Recognition of a CBM-cenC domain-containing protein by a nanobody

The target was a CBM-cenC domain-containing protein, or possibly one domain of it: MIGCVALLIAALPAGTAAQTAPGAVAQPSIFDKAVNAPGIGWAPYGPNQSAKQVPAPEVPGGNAVQIKVSKAGANPWDSGAAYPTIKPIAAGDTMLVMVFLRAPNATDAAPVTIPVGAGGSEPPYTTIATEPVQVGPSWKRYYVSGVATQAYAAGKANITVQLAGAKQVIEVGPAFLIDLGPGFDRSKLPHN

The starting nanobody, numbered sequentially rather than by an antibody scheme, was: EVQLLESGGGEVQPGGSLRLSCAASGFTISDSLLSWYRQAPGKQREWVSTIGIFGNTYYAESVKGRFTISRDNAKNTLYLQMSSLRAEDTAVYYCARMGAGPRPPPGSGGRPVWGQGTLVTVKP

This is the structural model for those sequences.
């Protein structure tokens, strides 16, 4: 059971990226289509929260951001984390969010609900994708997809996790906002 | 009031160096994800570099090895050290505080803030 998480980490972000094969011709990967910088480029925001980098050997790069929300907000977006884009997004493109999450104080029987998505980073904060995901105590990859109905210049969109829905501790690992271009069949994308 | 003010732009010969500064007020830069972007005449704004909250740095491929992002928390100032400048580096350079979820509260890593820019001209 534990091997499935390790295989996914090795197969998707590190092993299949061809960057780890010395002397080999790099193969294209879905992660080459990411519009955010690789790593853990999260920007925590909002009141009643604190953040620190923590070791996370289960996820690519071996680090994550632990965010403690000390008091629930009036809205779930009152505190959270955003991961900005570095490349533009064209109108009509199918977009896929993949994010590693864990809730160390949850249980499998009582997971926590975290809204995950992507959208504009400035008013009116238009939505590309949004879905509540159920986060347990072990590291897992979570998927959210949608269609960008307008263009976004570089830096004008972000991946979001909304954390103010409860007093909670959430660890956010590597994340990718993948631009699959127009007309991609969303039914072929991974689900939670 | 949250503000970013760039300085240090100017005219330089190919192969030259410049250091850009971005003075921040109204927030603490060590709590924020900070970036440099640039916009050449007639082009879209493009990302140059980012420094994360924990000090890790990221660079566009076109500037990797030539530009260095840094910050001085005591001066609340972000820097971009540019070297080996080329004609294609000519642009208005903007600093930005990045990061915002939907409708973030003011302050502490909230809505993105952009500076007004500083012009860098590398002579052909």
């Amino acid at each position: 059971m534990i091997g499935c998480v390790a295989l996914l980490i090795a197969a998707l972000p590190a092993g299949t990226a061809a960057q780890t094969a010395p002397g080999a011709v790099a193969q294209p990967s879905i992660f080459d289509k990411a519009v955010n910088a690789p790593g853990i480029g999260w920007a925590p925001y909002g009141p009643n929260q604190s953040a620190k980098q923590v070791p996370a050997p289960e996820v690519p790069g071996g680090n994550a951001v632990q965010i403690k929300v000390s008091k629930a907000g009036a809205n779930p977006w009152d505190s959270g984390a955003a991961y900005p884009t570095i490349k533009p997004i064209a109108a009509g493109d199918t977009m896929l969010v993949m994010v590693f999450l864990r809730a160390p104080n949850a249980t499998d029987a009582a997971p926590v609900t975290i809204p995950v998505g992507a959208g504009g980073s400035e008013p009116p904060y238009t939505t590309i994708a949004t879905e509540p995901v159920q986060v347990g105590p072990s590291w897992k990859r979570y998927y959210v997809s949608g269609v960008a109905t307008q263009a976004y210049a570089a830096g004008k969109a972000n991946i979001t996790v909304q954390l103010a829905g409860a007093k909670q501790v959430i660890e956010v690992g590597p994340a990718f906002l993948i631009d699959l271009g127009p007309g991609f069949d969303r039914s072929k994308l991974p689900h939670n | 009031e949250v503000q970013l003010l760039e300085s240090g732009g100017g005219e330089v010969q190919p192969g030259g160096s410049l250091r850009l500064s971005c003075a921040a007020s109204g927030f603490t830069i060590s709590d924020s994800l900070l970036s440099w972007y640039r916009q050449a005449p007639g082009k879209q704004r493009e990302w140059v570099s980012t420094i994360g909250i924990f000090g890790n740095t990221y660079y566009a491929e076109s500037v990797k090895g030539r530009f260095t992002i840094s910050r001085d928390n005591a001066k609340n100032t972000l820097y971009l050290q540019m070297s080996s400048l080329r004609a294609e580096d000519t642009a208005v350079y903007y600093c930005a505080r990045m990061g915002a979820g939907p409708r973030p509260p003011p302050g502490s890593g909230g809505r993105p803030v952009w500076g007004q820019g500083t012009l860098v001209t590398v002579k052909p």

All structures and binding effects described here were computed, not measured.

In the first step, L33K was predicted to weaken binding greatly relative to the starting design, which served as the template. L33, in the binder's CDR1, had rested against target G41, A43 and P84, whereas the lysine variant could not be placed reliably on the target. That largely nonpolar patch probably offered little to compensate for burying a charge.

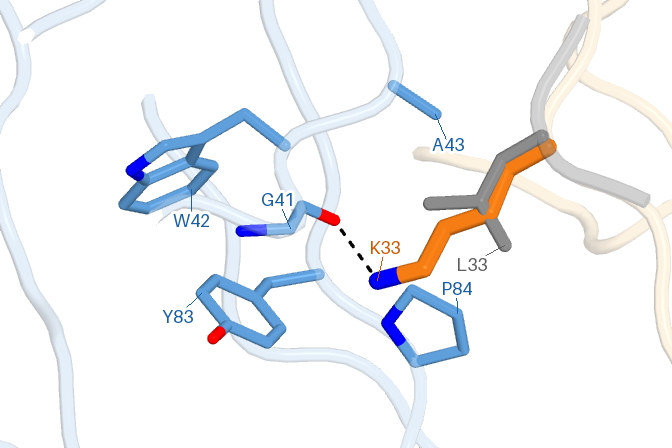
Binder L33K near target G41, A43 and P84, with the old side chain in gray, the new one in orange and target residues in blue. Here and below, any dashes link polar atoms that lie close in one sampled model; the text goes by what most predictions agree on, which may be fewer bonds.

The computed verdict on G101Q was essentially unchanged binding, and the template was kept. The CDR3 glycine had only grazed the target around Y45, N158 and T160, while the glutamine lay against target Y45. There seemed to be room for a side chain in this template, but no clear benefit in filling it.

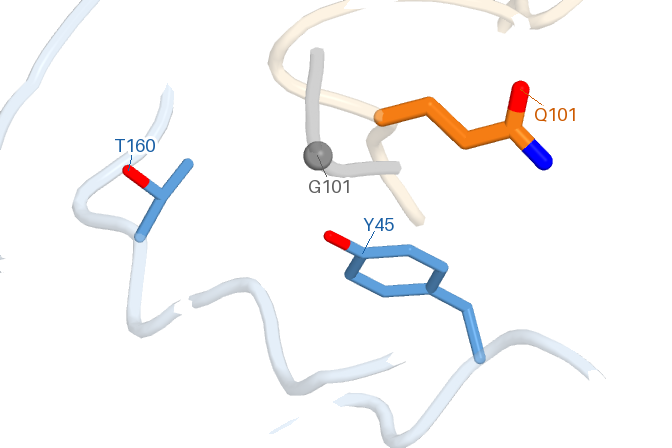
Binder G101Q beside target Y45 and T160.

When M98E was modeled, the complex was destabilized. M98, in the binder's CDR3, had fitted against target P84 and G155, and no dependable binding mode emerged with glutamate. Proline and glycine offer no countercharge, so a carboxylate was probably a poor replacement for the flexible, nonpolar methionine.

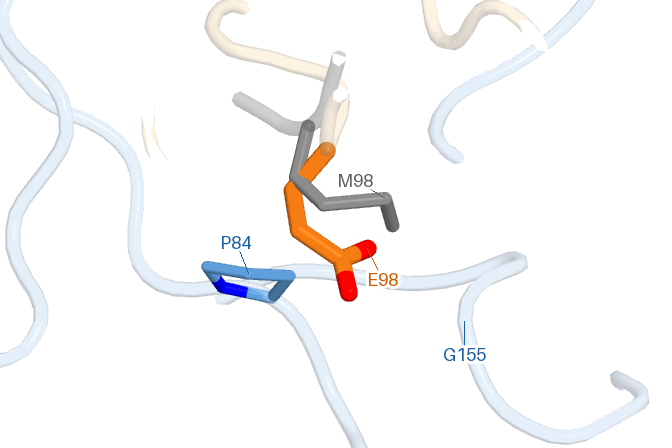
Binder M98E with target P84 and G155.

With F54H+R103V, the predicted affinity fell sharply. F54, in the binder's CDR2, had covered target A51, K52, Q53 and V65, and R103 in CDR3 had lain against target W77 and Y125. Histidine is more polar than phenylalanine, and valine lacks arginine's reach across aromatic rings. Either loss could have mattered, but the variant's position was too uncertain to tell.

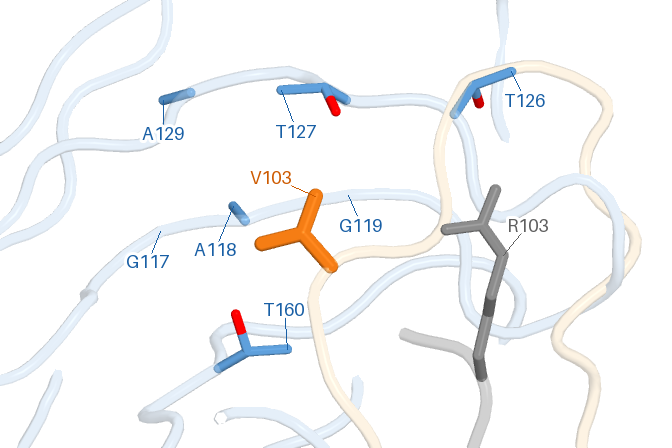
Binder R103V, with the variant laid onto the earlier pose, near target T126, T127 and T160.

Carrying Y58F+R111P, the nanobody was expected to bind about as well as the template, and neither substitution was kept. In CDR2, Y58 had skimmed target residues P38 to G41, and F58 settled against target A37 and P38. In CDR3, residue 111 exchanged target P123 for E122. The binder also shifted: its N56 gained a hydrogen bond to the backbone of target I40, while its Y37 lost one to the backbone of target T85. Gains and losses may have canceled.

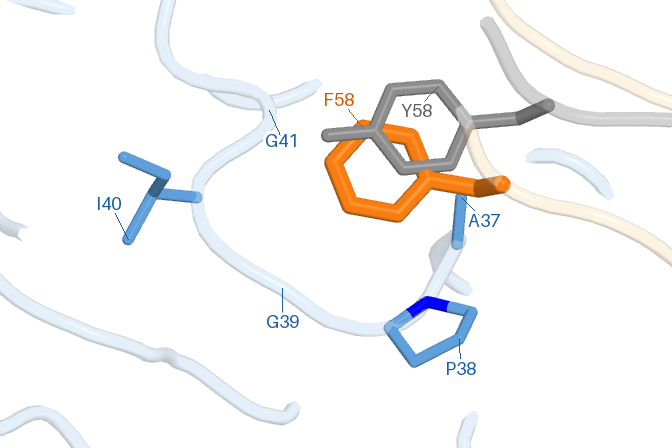
Binder Y58F alongside target A37 through G41.

In the computational screen, L33R+F54M was predicted to weaken binding severely, and it yielded no credible arrangement of the two proteins. Arginine brought a charge to where binder L33 had met target G41, A43 and P84, while methionine removed the ring that had lain on target A51 to Q53 and V65. The result echoed L33K, although the two substitutions could not be assessed separately.

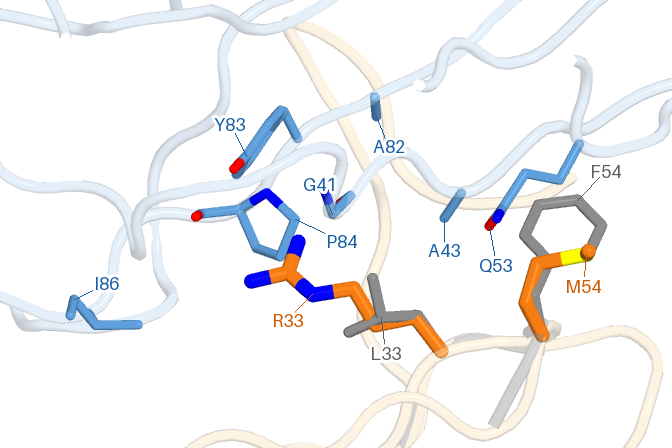
Binder L33R+F54M, laid onto the earlier pose, near target G41, A43, Q53 and P84.

The predicted verdict on F54K+R103D was greatly reduced binding. Lysine replaced the binder's aromatic contact with target V65 and brought a positive charge near target K52. Aspartate put a short, acidic side chain where arginine had reached target W77 and Y125. Both were plausible liabilities, but the new contacts could not be established.

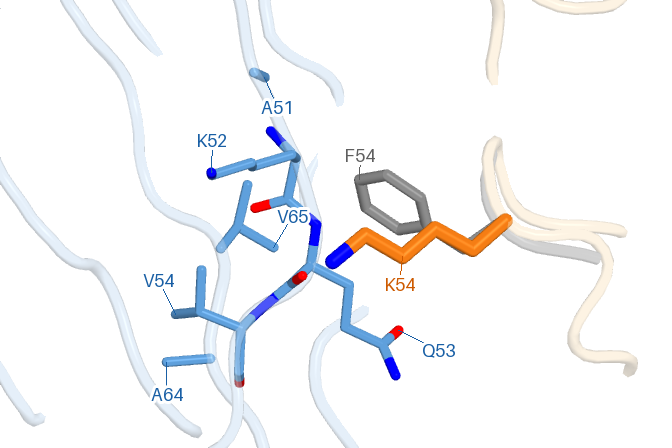
Binder F54K, with the variant laid onto the earlier pose, near target A51, K52, Q53 and V65.

When L33S was modeled, the complex became less stable, and the binder found no well-defined seat. Serine is uncharged, but probably too small and polar to cover target G41, A43 and P84 as leucine had. Together with the larger penalty for lysine, this suggested that losing nonpolar bulk at binder position 33 was costly and that adding charge was costlier still.

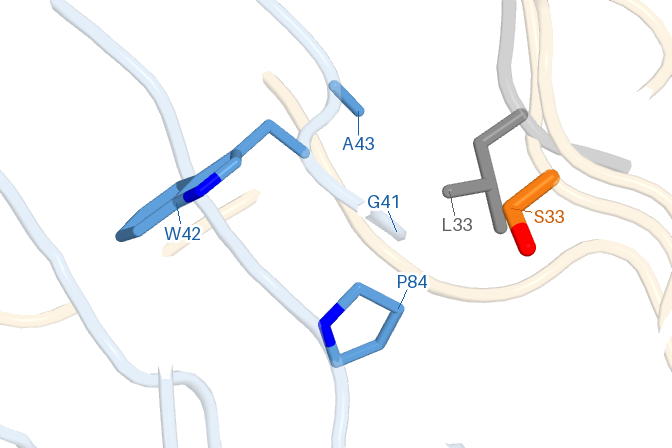
Binder L33S with target G41, W42, A43 and P84.

With P102R, the predicted affinity rose, and this variant became the template. The CDR3 proline had pressed on target T160, whereas arginine only brushed target W77, Y125, T127, T160 and Q162. Elsewhere, binder R45 was no longer close to the like-charged target K156, and binder R103 lost its contact with target W77. Reduced repulsion or a freer loop may have helped, but the contacts gave no clear explanation.

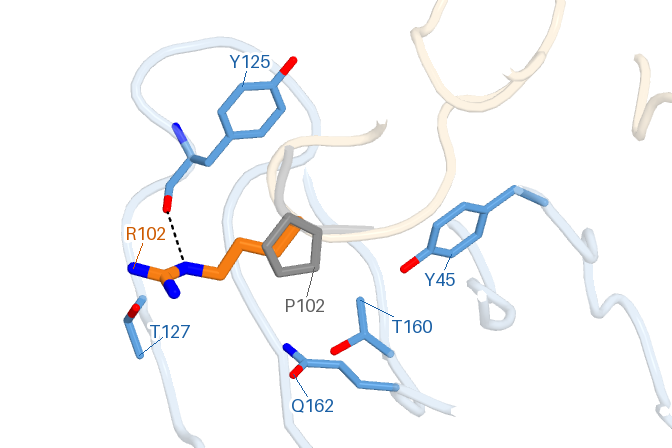
Binder P102R among target Y125, T127, T160 and Q162.

Carrying Y58F, the nanobody was predicted to bind far more strongly than the template, and the substitution was carried forward with P102R. Y58 in CDR2 had leaned on target P38, whereas F58 lay against target G39 and I40. Framework residues W47 and Q44 gained contacts with target I40 and P88, respectively, although some contacts elsewhere lapsed and binder R45 again approached target K156. Removing the hydroxyl may have allowed a better nonpolar fit around target I40. The same substitution had brought no net gain alongside R111P and without P102R, so its surroundings apparently mattered.

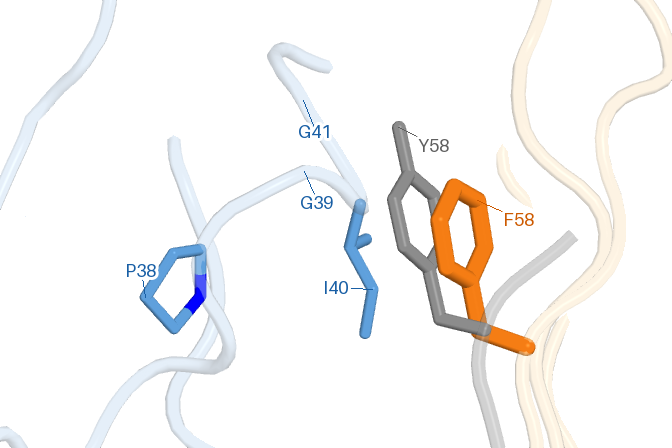
Binder Y58F beside target P38, G39, I40 and G41.

In the next step, G101R+R102L was predicted to weaken binding greatly. Neither CDR3 position had a persistent target contact in the template, and L102 acquired none. Binder R101 formed a hydrogen bond to the backbone of target A51, but the nanobody shifted, and its W47, T50 and F58 all lost hold of target I40. The new bond seemed a poor trade for that cluster.

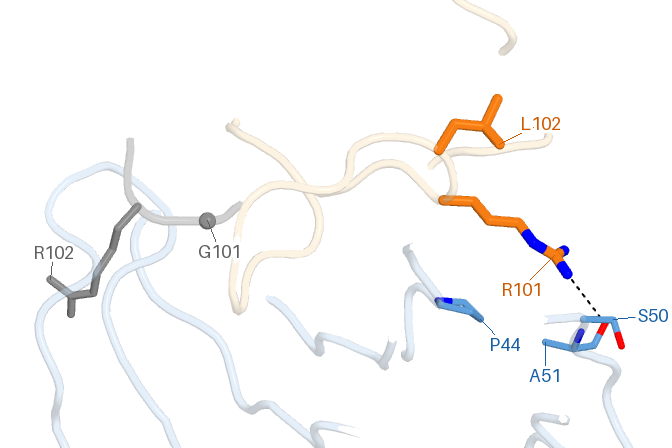
Binder G101R+R102L, with the old binder laid onto the new pose, near target P44, S50 and A51.

The computed verdict on G52A was reduced binding. Glycine and alanine at this CDR2 position both made only glancing contact with target I40, and binder P112 gained a contact with target E122. These contacts did not account for the loss.

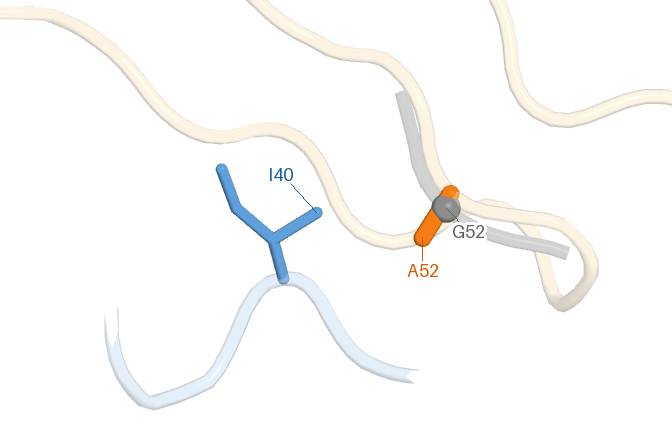
Binder G52A next to target I40.

When G99F was modeled, the complex was strongly destabilized. G99, in the binder's CDR3, had made no lasting contact with the target, yet its replacement left the binding geometry unresolved. A large ring may have crowded the interface or disturbed a loop shape that depended on glycine.

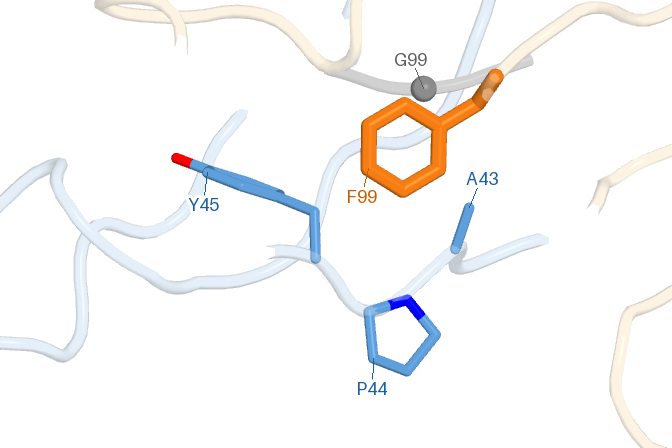
Binder G99F near target A43, P44 and Y45.

With I29V+R102P, the predicted affinity dropped steeply. Neither isoleucine nor valine at CDR1 position 29 engaged the target consistently. The restored CDR3 proline met target T160 and Q162, where arginine had held no stable contact. The direction agreed with the earlier benefit of P102R, although I29V might also have altered the binder's internal packing. The added contacts did not explain the decline.

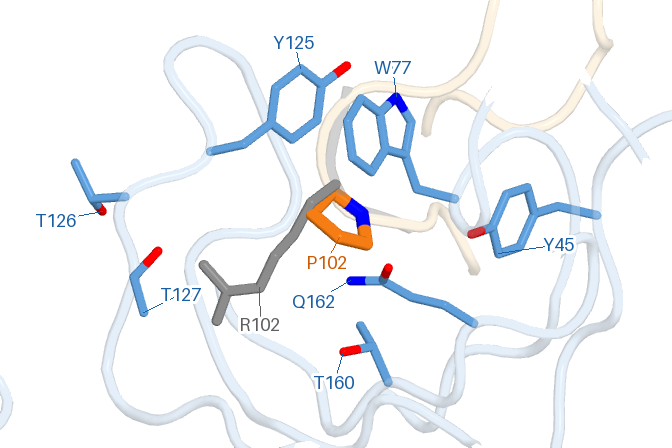
Binder R102P among target W77, Y125, T160 and Q162.

Carrying G110M, the nanobody was expected to be a far weaker binder than the template. The CDR3 glycine had scarcely reached target Y45, while methionine lay against target Y45 and G46. Binder P112 gained target E122, but binder Q44 lost target P88. Accommodating the side chain may have strained the loop, although the contacts alone did not explain so large a penalty.

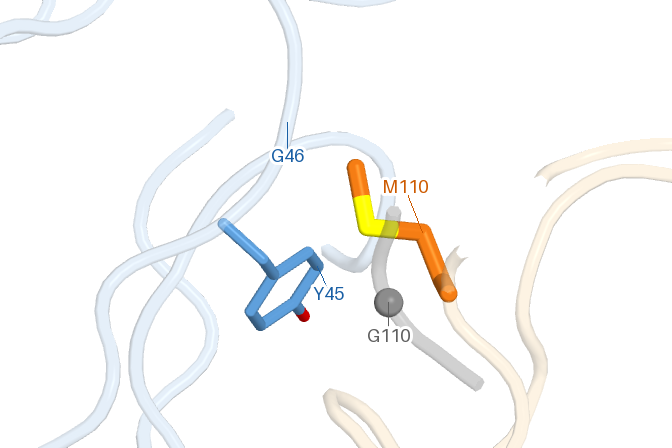
Binder G110M beside target Y45 and G46.

In the screen, I53M+F54W was predicted to weaken binding substantially. In CDR2, methionine kept isoleucine's contact with target P44, and tryptophan kept target Q53 and V65 but gave up K52. Binder R111 also parted from target P123. Since both new side chains were hydrophobic, shape was a likelier problem than polarity, though neither substitution could be singled out.

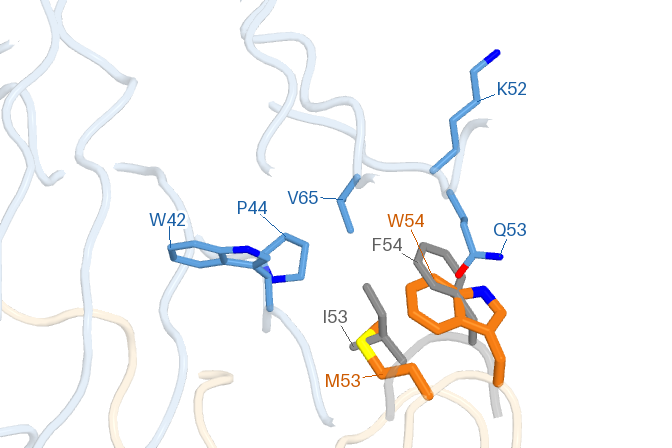
Binder I53M+F54W with target P44, K52, Q53 and V65.

The modeled verdict on G101M was much weaker binding. Methionine just grazed target Y45, while the CDR3 glycine had held no regular contact, so the contacts left the loss unexplained. Glutamine had been tolerated here in the starting design, and the difference could have lain in the side chain or in the altered template.

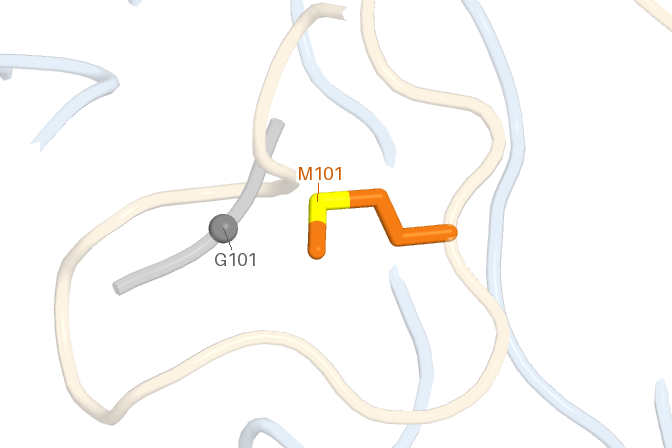
Binder G101M, with the old binder laid onto the new pose and no target residue close enough to be drawn.

When G52N+P104S was modeled, the complex was stabilized, and both substitutions were kept. In CDR2, N52 made a hydrogen bond to the backbone of target I40, which glycine had merely brushed. In CDR3, S104 made one to the backbone of target G46, whereas the template's proline had no steady partner. Asparagine offered polar chemistry that alanine had lacked at binder position 52, but the gain could have come from either substitution or both.

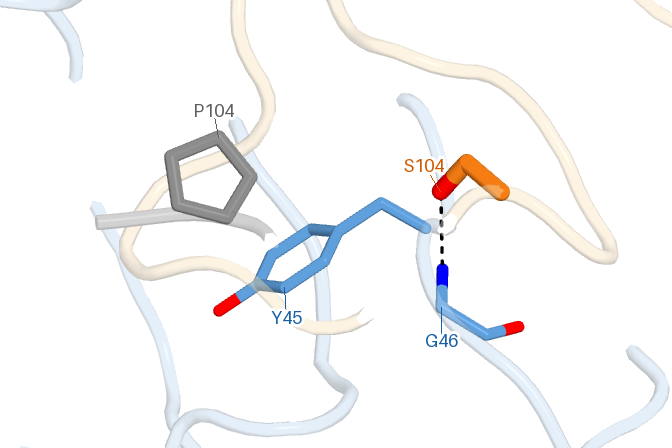
Binder P104S, with the old binder laid onto the new pose, beside target Y45 and G46.

The best design overall carried G52N+Y58F+P102R+P104S. It had a confidently modeled interface and was predicted to bind far more strongly than the starting nanobody. Its sequence was: EVQLLESGGGEVQPGGSLRLSCAASGFTISDSLLSWYRQAPGKQREWVSTINIFGNTFYAESVKGRFTISRDNAKNTLYLQMSSLRAEDTAVYYCARMGAGRRSPPGSGGRPVWGQGTLVTVKP

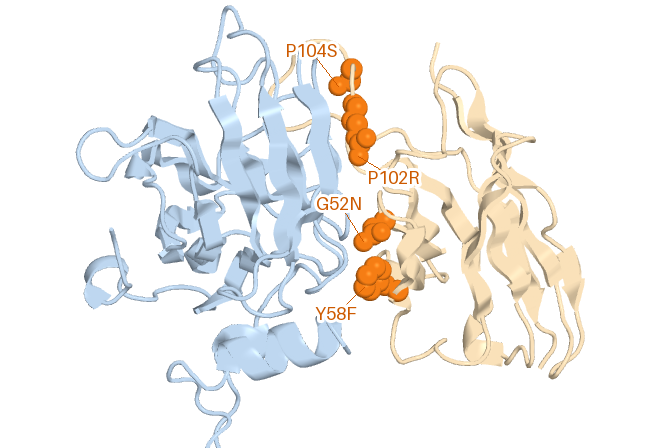
The whole final complex, with the target in pale blue, the binder in pale orange and the side chains that differ from the start as orange spheres.

The predictions favored a binder with closely fitted nonpolar side chains around target I40 and P84. Binder L33, W47, T50 and F58 gathered on I40, and binder L33 and M98 covered P84. Binder I53 met target P44, and binder F54 lay on target K52, Q53 and V65, although these two positions were changed only in double substitutions.

The favored polar contacts were mostly hydrogen bonds from uncharged groups to the target's backbone: binder Y37, N52, S104 and the main chain of G101 bonded to target T85, I40, G46 and P44, respectively. Binder W114 also bonded to target E122, beside the contacts of binder R111 and P112 with target S121 to P123. Arginine was preferred to proline at binder position 102 despite having no fixed partner.

The predictions argued against charged or small polar side chains at binder position 33, an acid at 98, and bulky hydrophobic replacements for the CDR3 glycines at 99, 101 and 110. They also gave no support to replacing binder F54, or to gaining a new contact at the expense of the packing around target I40.